# Meeting a Mixed-Charge Surface: A Minibinder for an ACT Domain Protein

How do you hold on to a surface that is crowded with arginines at one place, acidic at another, and greasy only in patches? That is the problem here. Arginine's long, charged side chain can pair with an acid or lie along a flat neighbor, but it is costly to bury without a partner. Aspartate and glutamate ask for the opposite charge or for hydrogen bonds. Between them sit a few hydrophobic side chains that want close, dry contact.

The target is an ACT domain protein from Boseongicola. Structures and binding outcomes alike are computed here; nothing has been measured in the laboratory.

Target sequence: MTDDYSPERALQESVASLAPILQPGTFVYCSMLHNSDSREAMSVARAYFVEDQGVSLIIPRTEAVRLGLIFDLTLRQITLFANVPPDVIGVTRAALRTLEKRDIPANVVSAAHSDHLFVPTRRADEAVEALRQLQQRAEKSLK

Starting minibinder: MDYTYELTEDIRELPEPSSFGEPMVRLKLKLIIRDSNGNIVKTYRDNQEVAEEKIDEAVEEAKELMAIVLEDFLEKAAANQ

The predicted pose of the binder on its target:
Amino acid sequence: MTDDYSPERALQESVASLAPILQPGTFVYCSMLHNSDSREAMSVARAYFVEDQGVSLIIPRTEAVRLGLIFDLTLRQITLFANVPPDVIGVTRAALRTLEKRDIPANVVSAAHSDHLFVPTRRADEAVEALRQLQQRAEKSLK
Amino acid sequence: MDYTYELTEDIRELPEPSSFGEPMVRLKLKLIIRDSNGNIVKTYRDNQEVAEEKIDEAVEEAKELMAIVLEDFLEKAAANQ
């Protein structure tokens, strides 16, 4: 009896299904000590992570201004929609390798429905295009 | 207490265009609020990179945000007096 499953092909099929979506709005990445300000920031954050040293946050730019935060860099959110069977791993890794080859930094948020990349605003359109090319290459390799 | 405020705007061309070849600028706004003694009691900052063709819209949006932020500050300051 032969096993027809190929992890490499399953991954290629998932990458071929990739649909990167550039979300509206701009965000800032910051870190805050725990206090009433960080609790307020957490209530409006797109994402946060509580650490021993404080709270790391991804927060809408307009909220960062309102809270008096200082920032130099804004980010855009790219949602990685893909058909990923439960036993397939590596789609987000392939996306990150693609961006790394172009020296595009990205913050990753793994969430229940999708993984999301936060990239510098200036590089966001380039990042989306690179991810679309990744999808197209995977699609061609399956034909 | 009577507060004064200063809103400054700085727009500078960026050396590289967008991914689509659009000329880009950096927009910075700073709102400084001072008490009656002239001491700075609050500063708010915005910093965006935008396409040059959209700068008027971005400036208007950022100034509206600063007006909302100023009003919020003044309401909270009045409530604490």
């Amino acid at each position: 009896m032969t096993d027809d499953y190929s992890p490499e092909r399953a991954l290629q099929e998932s990458v071929a299904s990739l649909a990167p979506i550039l979300q509206p709005g701009t965000f800032v990445y910051c870190s805050m000590l725990h206090n009433s300000d960080s609790r307020e920031a957490m209530s409006v954050a797109r994402a946060y992570f509580v650490e021993d040293q404080g709270v790391s946050l991804i927060i809408p730019r307009t909220e960062a201004v309102r809270l008096g935060l200082i920032f130099d860099l804004t980010l855009r959110q790219i949602t990685l929609f893909a058909n990923v069977p439960p036993d397939v791993i590596g789609v987000t890794r392939a996306a990150l390798r693609t961006l790394e080859k172009r020296d595009i930094p990205a913050n990753v948020v793994s969430a229940a429905h999708s993984d999301h990349l936060f990239v510098p605003t200036r590089r966001a359109d380039e990042a989306v295009e690179a991810l679309r090319q990744l999808q197209q290459r995977a699609e061609k390799s399956l034909k | 207490m009577d507060y004064t405020y200063e809103l400054t705007e700085d727009i500078r061309e960026l050396p590289e265009p967008s991914s689509f070849g659009e000329p880009m600028v950096r927009l910075k706004l700073k709102l400084i609020i001072r008490d009656s003694n002239g001491n700075i009691v609050k500063t708010y900052r915005d910093n965006q990179e935008v396409a040059e063709e959209k700068i008027d819209e971005a400036v208007e949006e950022a100034k509206e945000l600063m007006a909302i932020v100023l009003e919020d500050f003044l309401e909270k300051a009045a409530a604490n007096q």

On the target, one helix presents Arg61, Thr62, Val65 and Arg66, and the loop after it runs through Ile70, Phe71 and Asp72. Another helix offers Arg122, Asp125 and Glu126. The binder answers with three elements: a loop around Ser19 and Phe20, strand 3 from Tyr44 to Glu49, and helix 1, where Glu61, Leu65, Met66 and Val69 face the target. This starting design is our first baseline.

## Helix 1 and the edge of the sheet

The first mutant carries M24I on strand 2 and E61Q on helix 1. It is predicted to be neutral, so the baseline stays. Glu61 forms a salt bridge with the target's Arg61, and Gln61, being uncharged, loses it and finds no lasting contact. Met24 only grazes Arg122, and Ile24 doesn't hold even that. Two hydrogen bonds disappear as well, from the backbone of Glu16 to Arg122 and from the Asn47 side chain to the backbone of Phe71. The model seems able to spare the Glu61 charge pair, at least in this setting.

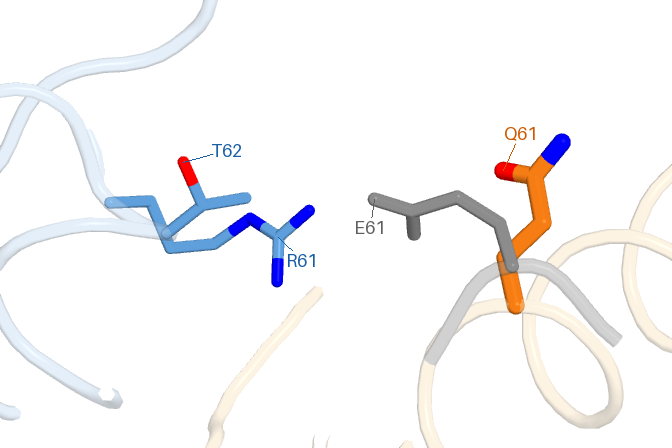
Close-up of E61Q near the target's Arg61 and Thr62, with the old side chain in gray, the new one in orange and the target's residues in blue. Only one of the repeated predictions is pictured each time, with dashes for its possible hydrogen bonds; the text goes by what most predictions agree on, which may be fewer bonds.

Next come F20R in the loop, R26K on strand 2 and Q48I on strand 3. Together they are computed to be neutral, and none is carried forward. Phe20 rests against Asp125, while Arg20 makes only slight contact there. Lys26 forms a salt bridge with Asp72, which Arg26 merely brushes, and Ile48 keeps the contact with Arg61 that Gln48 had. Glu16 and Glu61 lose their polar links to the target. A plausible reading is that the new charge pair offsets some of these losses.

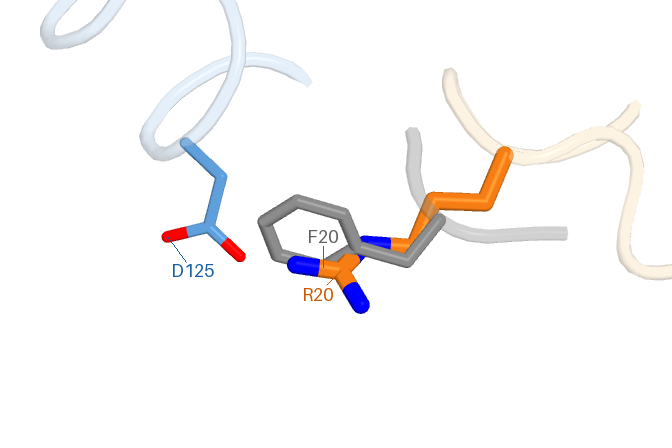
Close-up of F20R beside the target's Asp125.

Now three changes on helix 1: E61K, L65F and V69K. This mutant is expected to hurt badly, and the baseline stands. In the baseline, Glu61 pairs with Arg61, Leu65 covers Thr62 and Val65, and Val69 lies against Arg66. For the mutant, the model can't settle on a reliable placement, so there are no new contacts to interpret. The likely problem is like charge: two lysines now sit where the target presents arginines. L65F comes along too, and its share can't be separated.

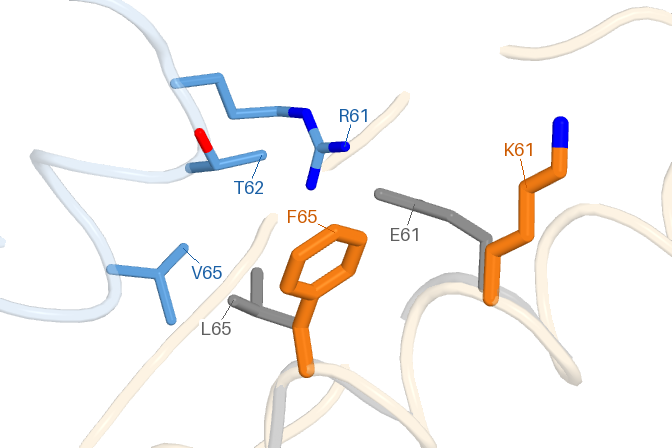
Close-up of L65F and E61K, laid onto the earlier design's pose, near the target's Arg61, Thr62 and Val65.

## Strand 3 across the arginine helix and its loop

On strand 3, the next mutant combines D46W and N47L. It is computed to be strongly unfavorable, and both changes are dropped. Asp46 bridges to Arg61 and touches Val65; the side chain of Asn47 hydrogen-bonds to the backbone of Phe71 and sits against Phe71 and Asp72. With Trp46 and Leu47, the predicted placement is no longer trustworthy. Losing the negative charge opposite Arg61 is a reasonable suspect, though either change could be responsible.

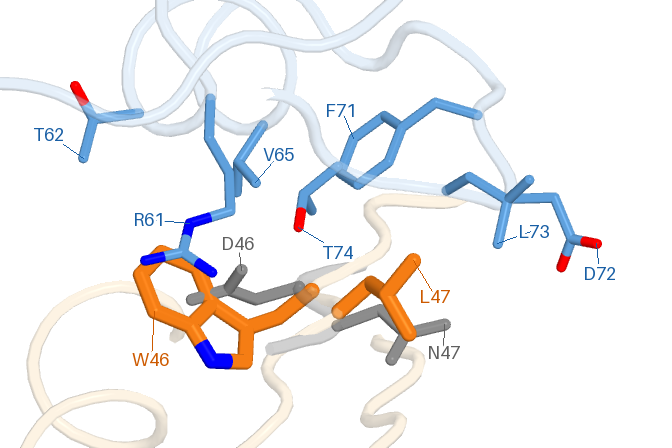
Close-up of N47L and D46W near the target's Arg61, Val65, Phe71 and Asp72.

D46W returns, this time with E16Q in the loop and V69Y on helix 1. The mutant is a far poorer predicted binder than the baseline, which remains in place. Three baseline contacts are at stake: the Glu16 backbone hydrogen bond to Arg122, the Asp46 salt bridge to Arg61, and Val69 against Arg66. Again the model gives no dependable arrangement for the replacements. The missing acid opposite Arg61 fits this result as well, but E16Q and V69Y remain possible contributors.

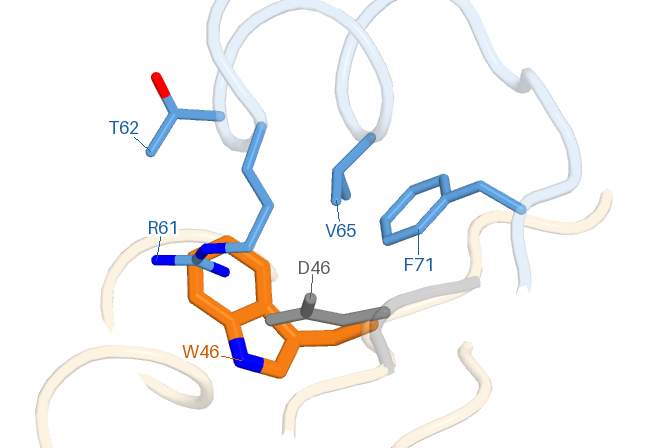
Close-up of D46W, laid onto the earlier design's pose, near the target's Arg61, Thr62, Val65 and Phe71.

What if the neighbors change and Asp46 stays? This mutant has M24D on strand 2, with N47F and Q48D on strand 3. It is predicted to be neutral, and the baseline is kept. Phe47 gives up the hydrogen bond of Asn47 but still covers Phe71 and Asp72, and reaches Leu73 too. Asp48 stays against Arg61 and adds a salt bridge, as an acid can and glutamine can't. Against that, Asp24 has no lasting contact, and Glu16, Phe20 and Tyr44 each lose one. Gains and losses may roughly cancel.

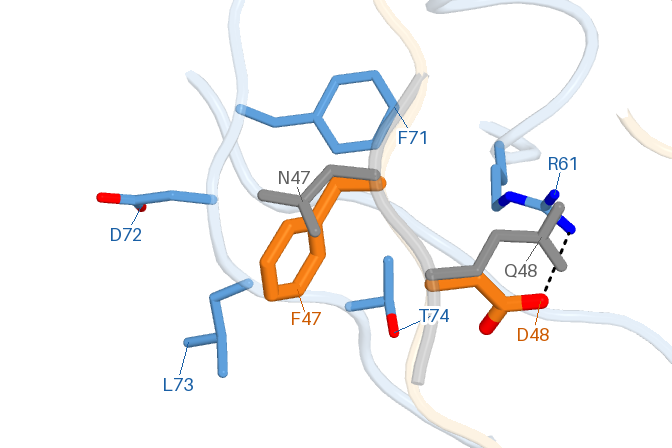
Close-up of N47F and Q48D near the target's Arg61, Phe71, Asp72 and Leu73.

## The far end of helix 1

Further along helix 1, three changes arrive together: I68M, V69I and D72E. This is a better predicted binder, and all three enter the new baseline. Ile69 still meets Arg66 and now reaches Val65 as well. Glu72 forms a salt bridge with Arg66, where Asp72 of the binder has no steady contact. Met68 makes only a passing touch on Arg66. Glutamate carries the same charge as aspartate on a longer side chain, so reach may explain the new bridge. The benefit belongs to the trio, since no mutant separates its members.

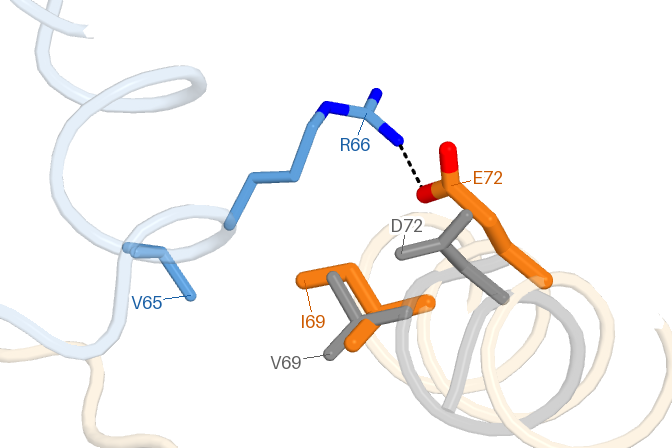
Close-up of V69I and D72E near the target's Val65 and Arg66.

From this new baseline, L65F and E72A are made on the same helix. The pair is predicted to be strongly deleterious, and neither is kept. Phe65 retains Leu65's contacts with Thr62 and Val65, so the contact list doesn't show what is wrong with it. Ala72 is easier to read: with no charge, it can't pair with Arg66. In the loop, the Glu16 backbone hydrogen bond to Arg122 and the Ser19 hydrogen bond to Glu126 also go. The lost charge pair probably matters, but L65F may matter too.

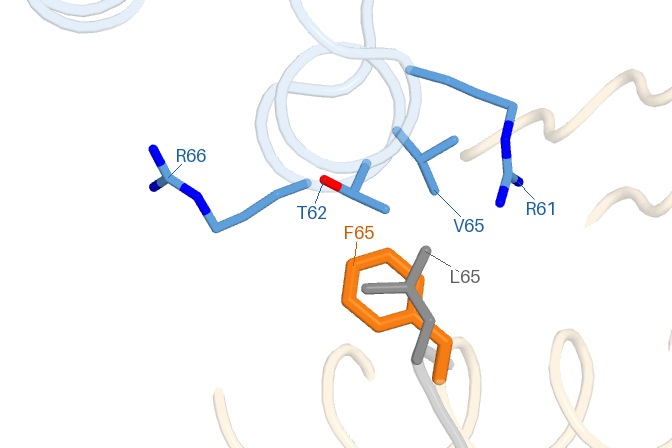
Close-up of L65F near the target's Arg61, Thr62, Val65 and Arg66.

## The loop facing Asp125 and Glu126

Three conservative or peripheral changes follow: E13D on strand 1, E22R in the loop and R26K on strand 2. The result is computed to be neutral, so the baseline holds. Lys26 gains a salt bridge with Asp72 and a side-chain hydrogen bond to that residue's backbone. Positions 13 and 22 have no steady contact before or after. Elsewhere, Glu16 trades its backbone hydrogen bond for a salt bridge with Arg122, Ser19 shifts its hydrogen bond to the backbone of Glu126, and Arg45 leaves Ile70. The extra charge pairing may simply be balanced by what moves away.

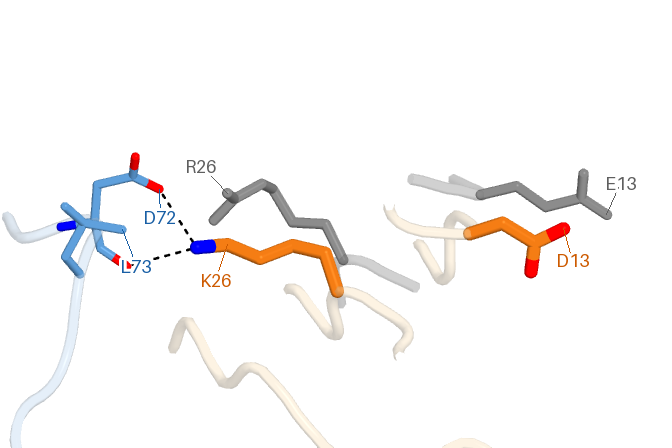
Close-up of R26K and E13D near the target's Asp72 and Leu73.

Within the loop itself, the next mutant has S18D, F20K and E22R. It, too, is predicted to be neutral, and nothing is adopted. Phe20 lies against Asp125 and Glu126; Lys20 replaces that contact with a salt bridge to Asp125, and Arg22 forms another. Asp18 just reaches Arg122, while Ser19 loses its hydrogen bond to Glu126. Positive charge does find the acid here, as expected, but it may only repay the contacts given up.

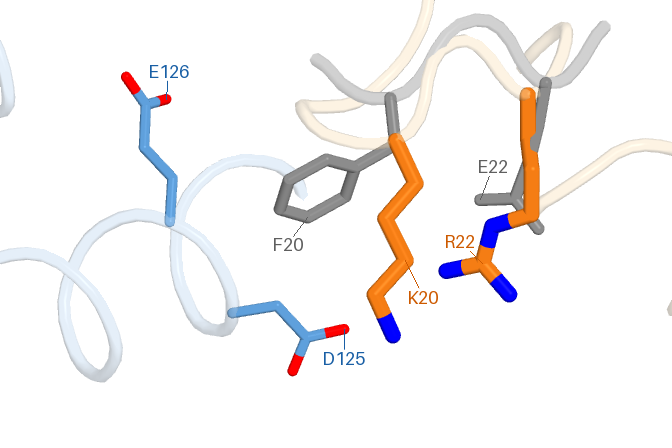
Close-up of F20K and E22R near the target's Asp125 and Glu126.

Two adjacent loop residues change next, S19W and F20H. The mutant is expected to help, and both changes join the baseline. Ser19 hydrogen-bonds to Glu126 and rests on it; Trp19 gives up the bond but covers both Asp125 and Glu126. His20 stays against Asp125 and adds a hydrogen bond that phenylalanine's side chain can't make. Broad aromatic cover beside a polar partner is a sensible explanation, though the two changes aren't tested separately.

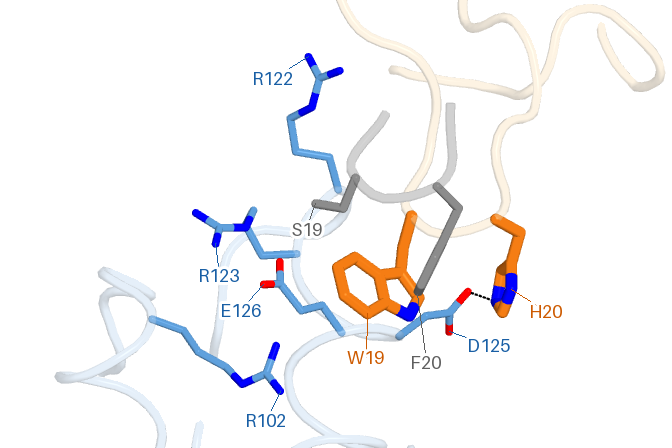
Close-up of S19W and F20H near the target's Arg102, Arg122, Asp125 and Glu126.

The tryptophan is then reversed by W19S, together with K28R on strand 2 and A51L on strand 3. This mutant is a plainly poorer predicted binder, and the baseline stays. Ser19 touches only Glu126, and His20 loses both its hydrogen bond and its contact with Asp125. There are gains: Arg28 bridges to Asp72, Met24 settles against Arg122, and the Asn47 side chain hydrogen-bonds to the backbone of Asp72. Leu51 adds no contact. Serine's small size may leave the acidic patch poorly covered.

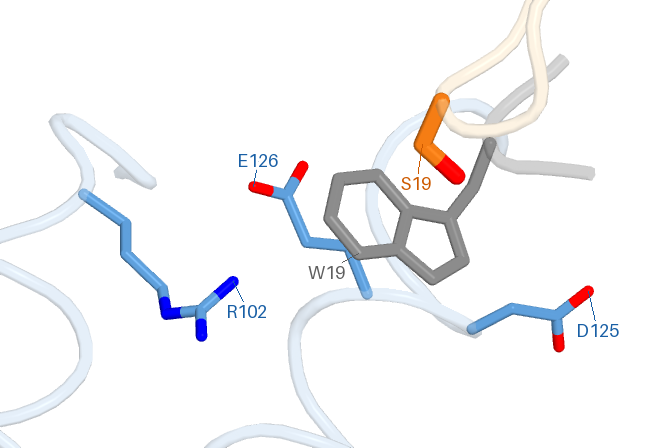
Close-up of W19S near the target's Arg102, Asp125 and Glu126.

## Strand, helix and loop revisited

R45I on strand 3 is paired with L65Y on helix 1. The combination is computed to be strongly unfavorable, so neither survives. Yet Ile45 keeps its contact with Ile70, and Tyr65 keeps Thr62 and Val65 while its side chain adds a hydrogen bond to the backbone of Thr62. The only listed loss is His20's contact with Asp125. That seems too little to explain so large a drop.

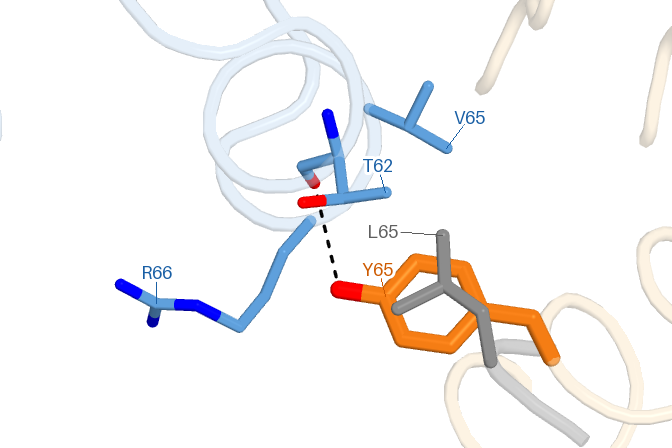
Close-up of L65Y near the target's Thr62, Val65 and Arg66.

E16W in the loop now meets D46Q on strand 3. The outcome is strongly deleterious by prediction, and the baseline is unchanged. Glu16 only skims Arg122 in this baseline, whereas Asp46 holds its salt bridge to Arg61 and its contact with Val65. The mutant has no reliable modelled placement. Glutamine is polar but uncharged, so it can't replace the salt bridge; whether E16W adds to the damage is unknown.

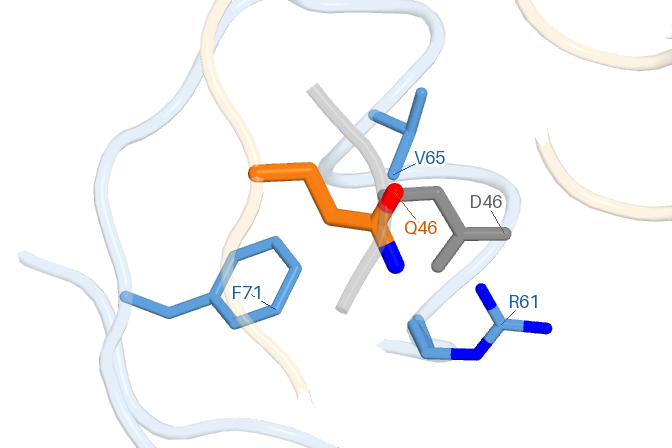
Close-up of D46Q near the target's Arg61, Val65 and Phe71.

Both ends of the interface change in the next mutant, with W19H in the loop and E72W on helix 1. Relative to the baseline, it is a far poorer predicted binder, and it is set aside. His19 stays on Glu126 and gains a hydrogen bond to Glu129, but no longer covers Asp125. His20 loses both of its interactions with Asp125. Trp72 has no steady contact and, lacking charge, can't pair with Arg66. That loss is a likely part of the trouble, not a proven one.

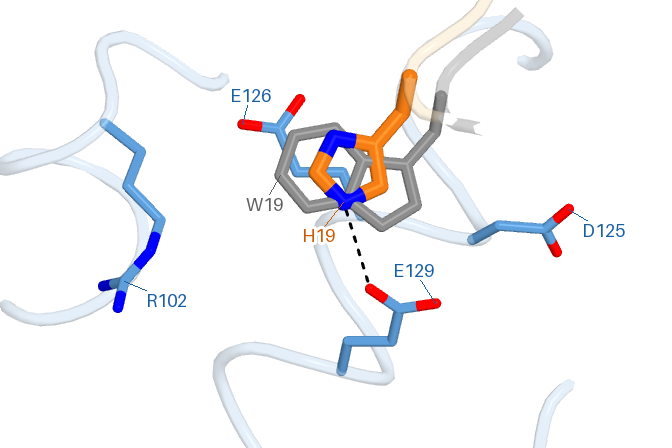
Close-up of W19H near the target's Arg102, Asp125, Glu126 and Glu129.

W19S is tried again, now with M68I on helix 1. It is expected to hurt, plainly though not drastically, and the baseline remains. Neither Met68 nor Ile68 has a lasting contact. Ser19 keeps Glu126 but loses Asp125, and His20 loses its hydrogen bond to Asp125. As before, a small side chain probably covers too little here.

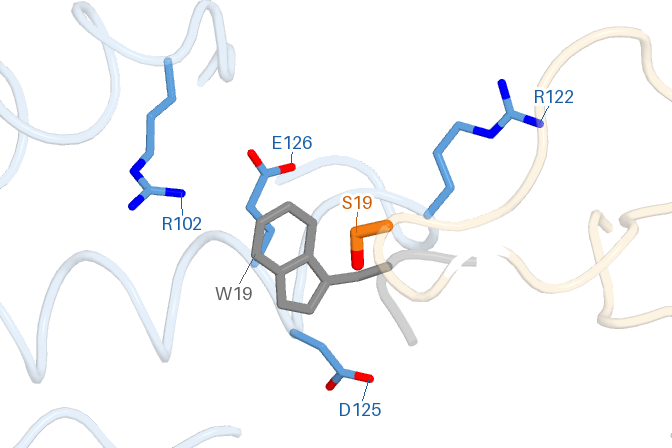
Close-up of W19S near the target's Arg102, Arg122, Asp125 and Glu126.

Then R45H and Q48I on strand 3 are joined by L65Q on helix 1. The mutant is predicted to be deleterious, again by a plain margin, and none of the changes is kept. His45 still meets Ile70, Ile48 still meets Arg61, and Gln65 still meets Thr62 and Val65, with a new side-chain hydrogen bond to the backbone of Thr62. These contacts don't explain the decline.

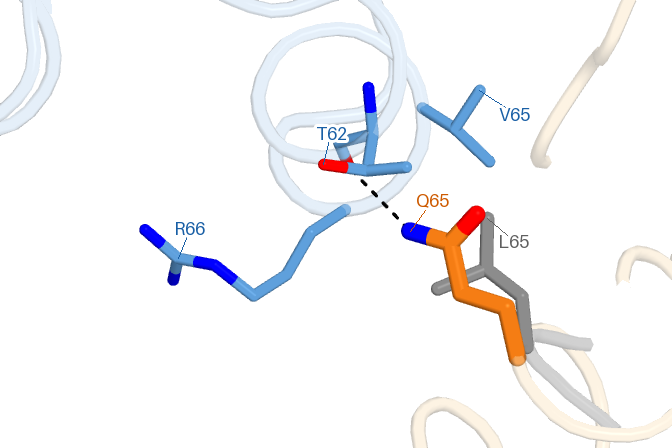
Close-up of L65Q near the target's Thr62, Val65 and Arg66.

## The assembled interface

The best design is therefore the baseline carrying I68M, V69I, D72E, S19W and F20H. It is a far better predicted binder than the starting design, and the model is confident in its interface.

Final design: MDYTYELTEDIRELPEPSWHGEPMVRLKLKLIIRDSNGNIVKTYRDNQEVAEEKIDEAVEEAKELMAMILEEFLEKAAANQ

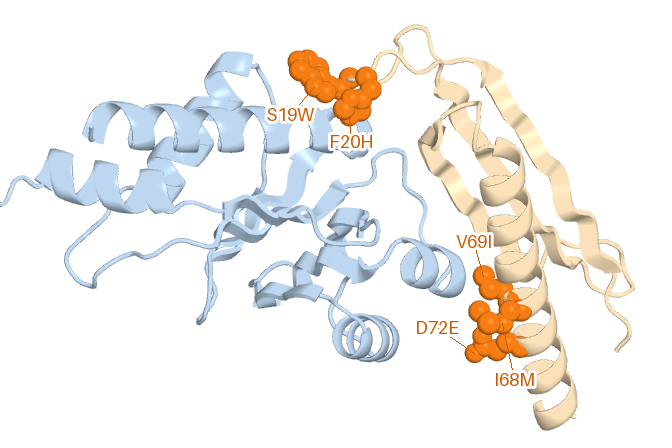
The whole final complex, with the target in pale blue, the binder in pale orange, and the side chains that differ from the start shown as orange spheres.

## What this target wants from a binder

The predictions favor an acid at position 46, opposite Arg61: every mutant without Asp46 fares far worse, whether Trp or Gln replaces it, though always with other changes. They also favor Glu72 for Arg66, with the same caution. Position 61 is more forgiving of a lost charge, but lysine there appears in a failing combination, so added positive charge near these arginines is best avoided.

Leu65 is worth keeping. Phe, Tyr and Gln all appear in poorer predicted binders, even where the contacts persist, so a matching contact list is no guarantee. At 69, the predictions favor a compact hydrophobic residue, with Ile in the improved trio and Lys and Tyr in failing sets. Position 47 accepts Phe in one neutral combination, so its hydrogen bond doesn't look essential.

Facing Asp125 and Glu126, the favored pair is Trp19 for broad cover and His20 for a polar contact. Lys or Arg at 20 comes out neutral in company, so simply matching charge isn't enough to promise a gain. Lys26 likewise reaches Asp72 without predicted benefit. The general lesson is to keep acids opposite the arginines, fitted hydrophobic side chains between them, and aromatic cover over the acidic patch, and then to test changes singly wherever these combinations leave the cause open.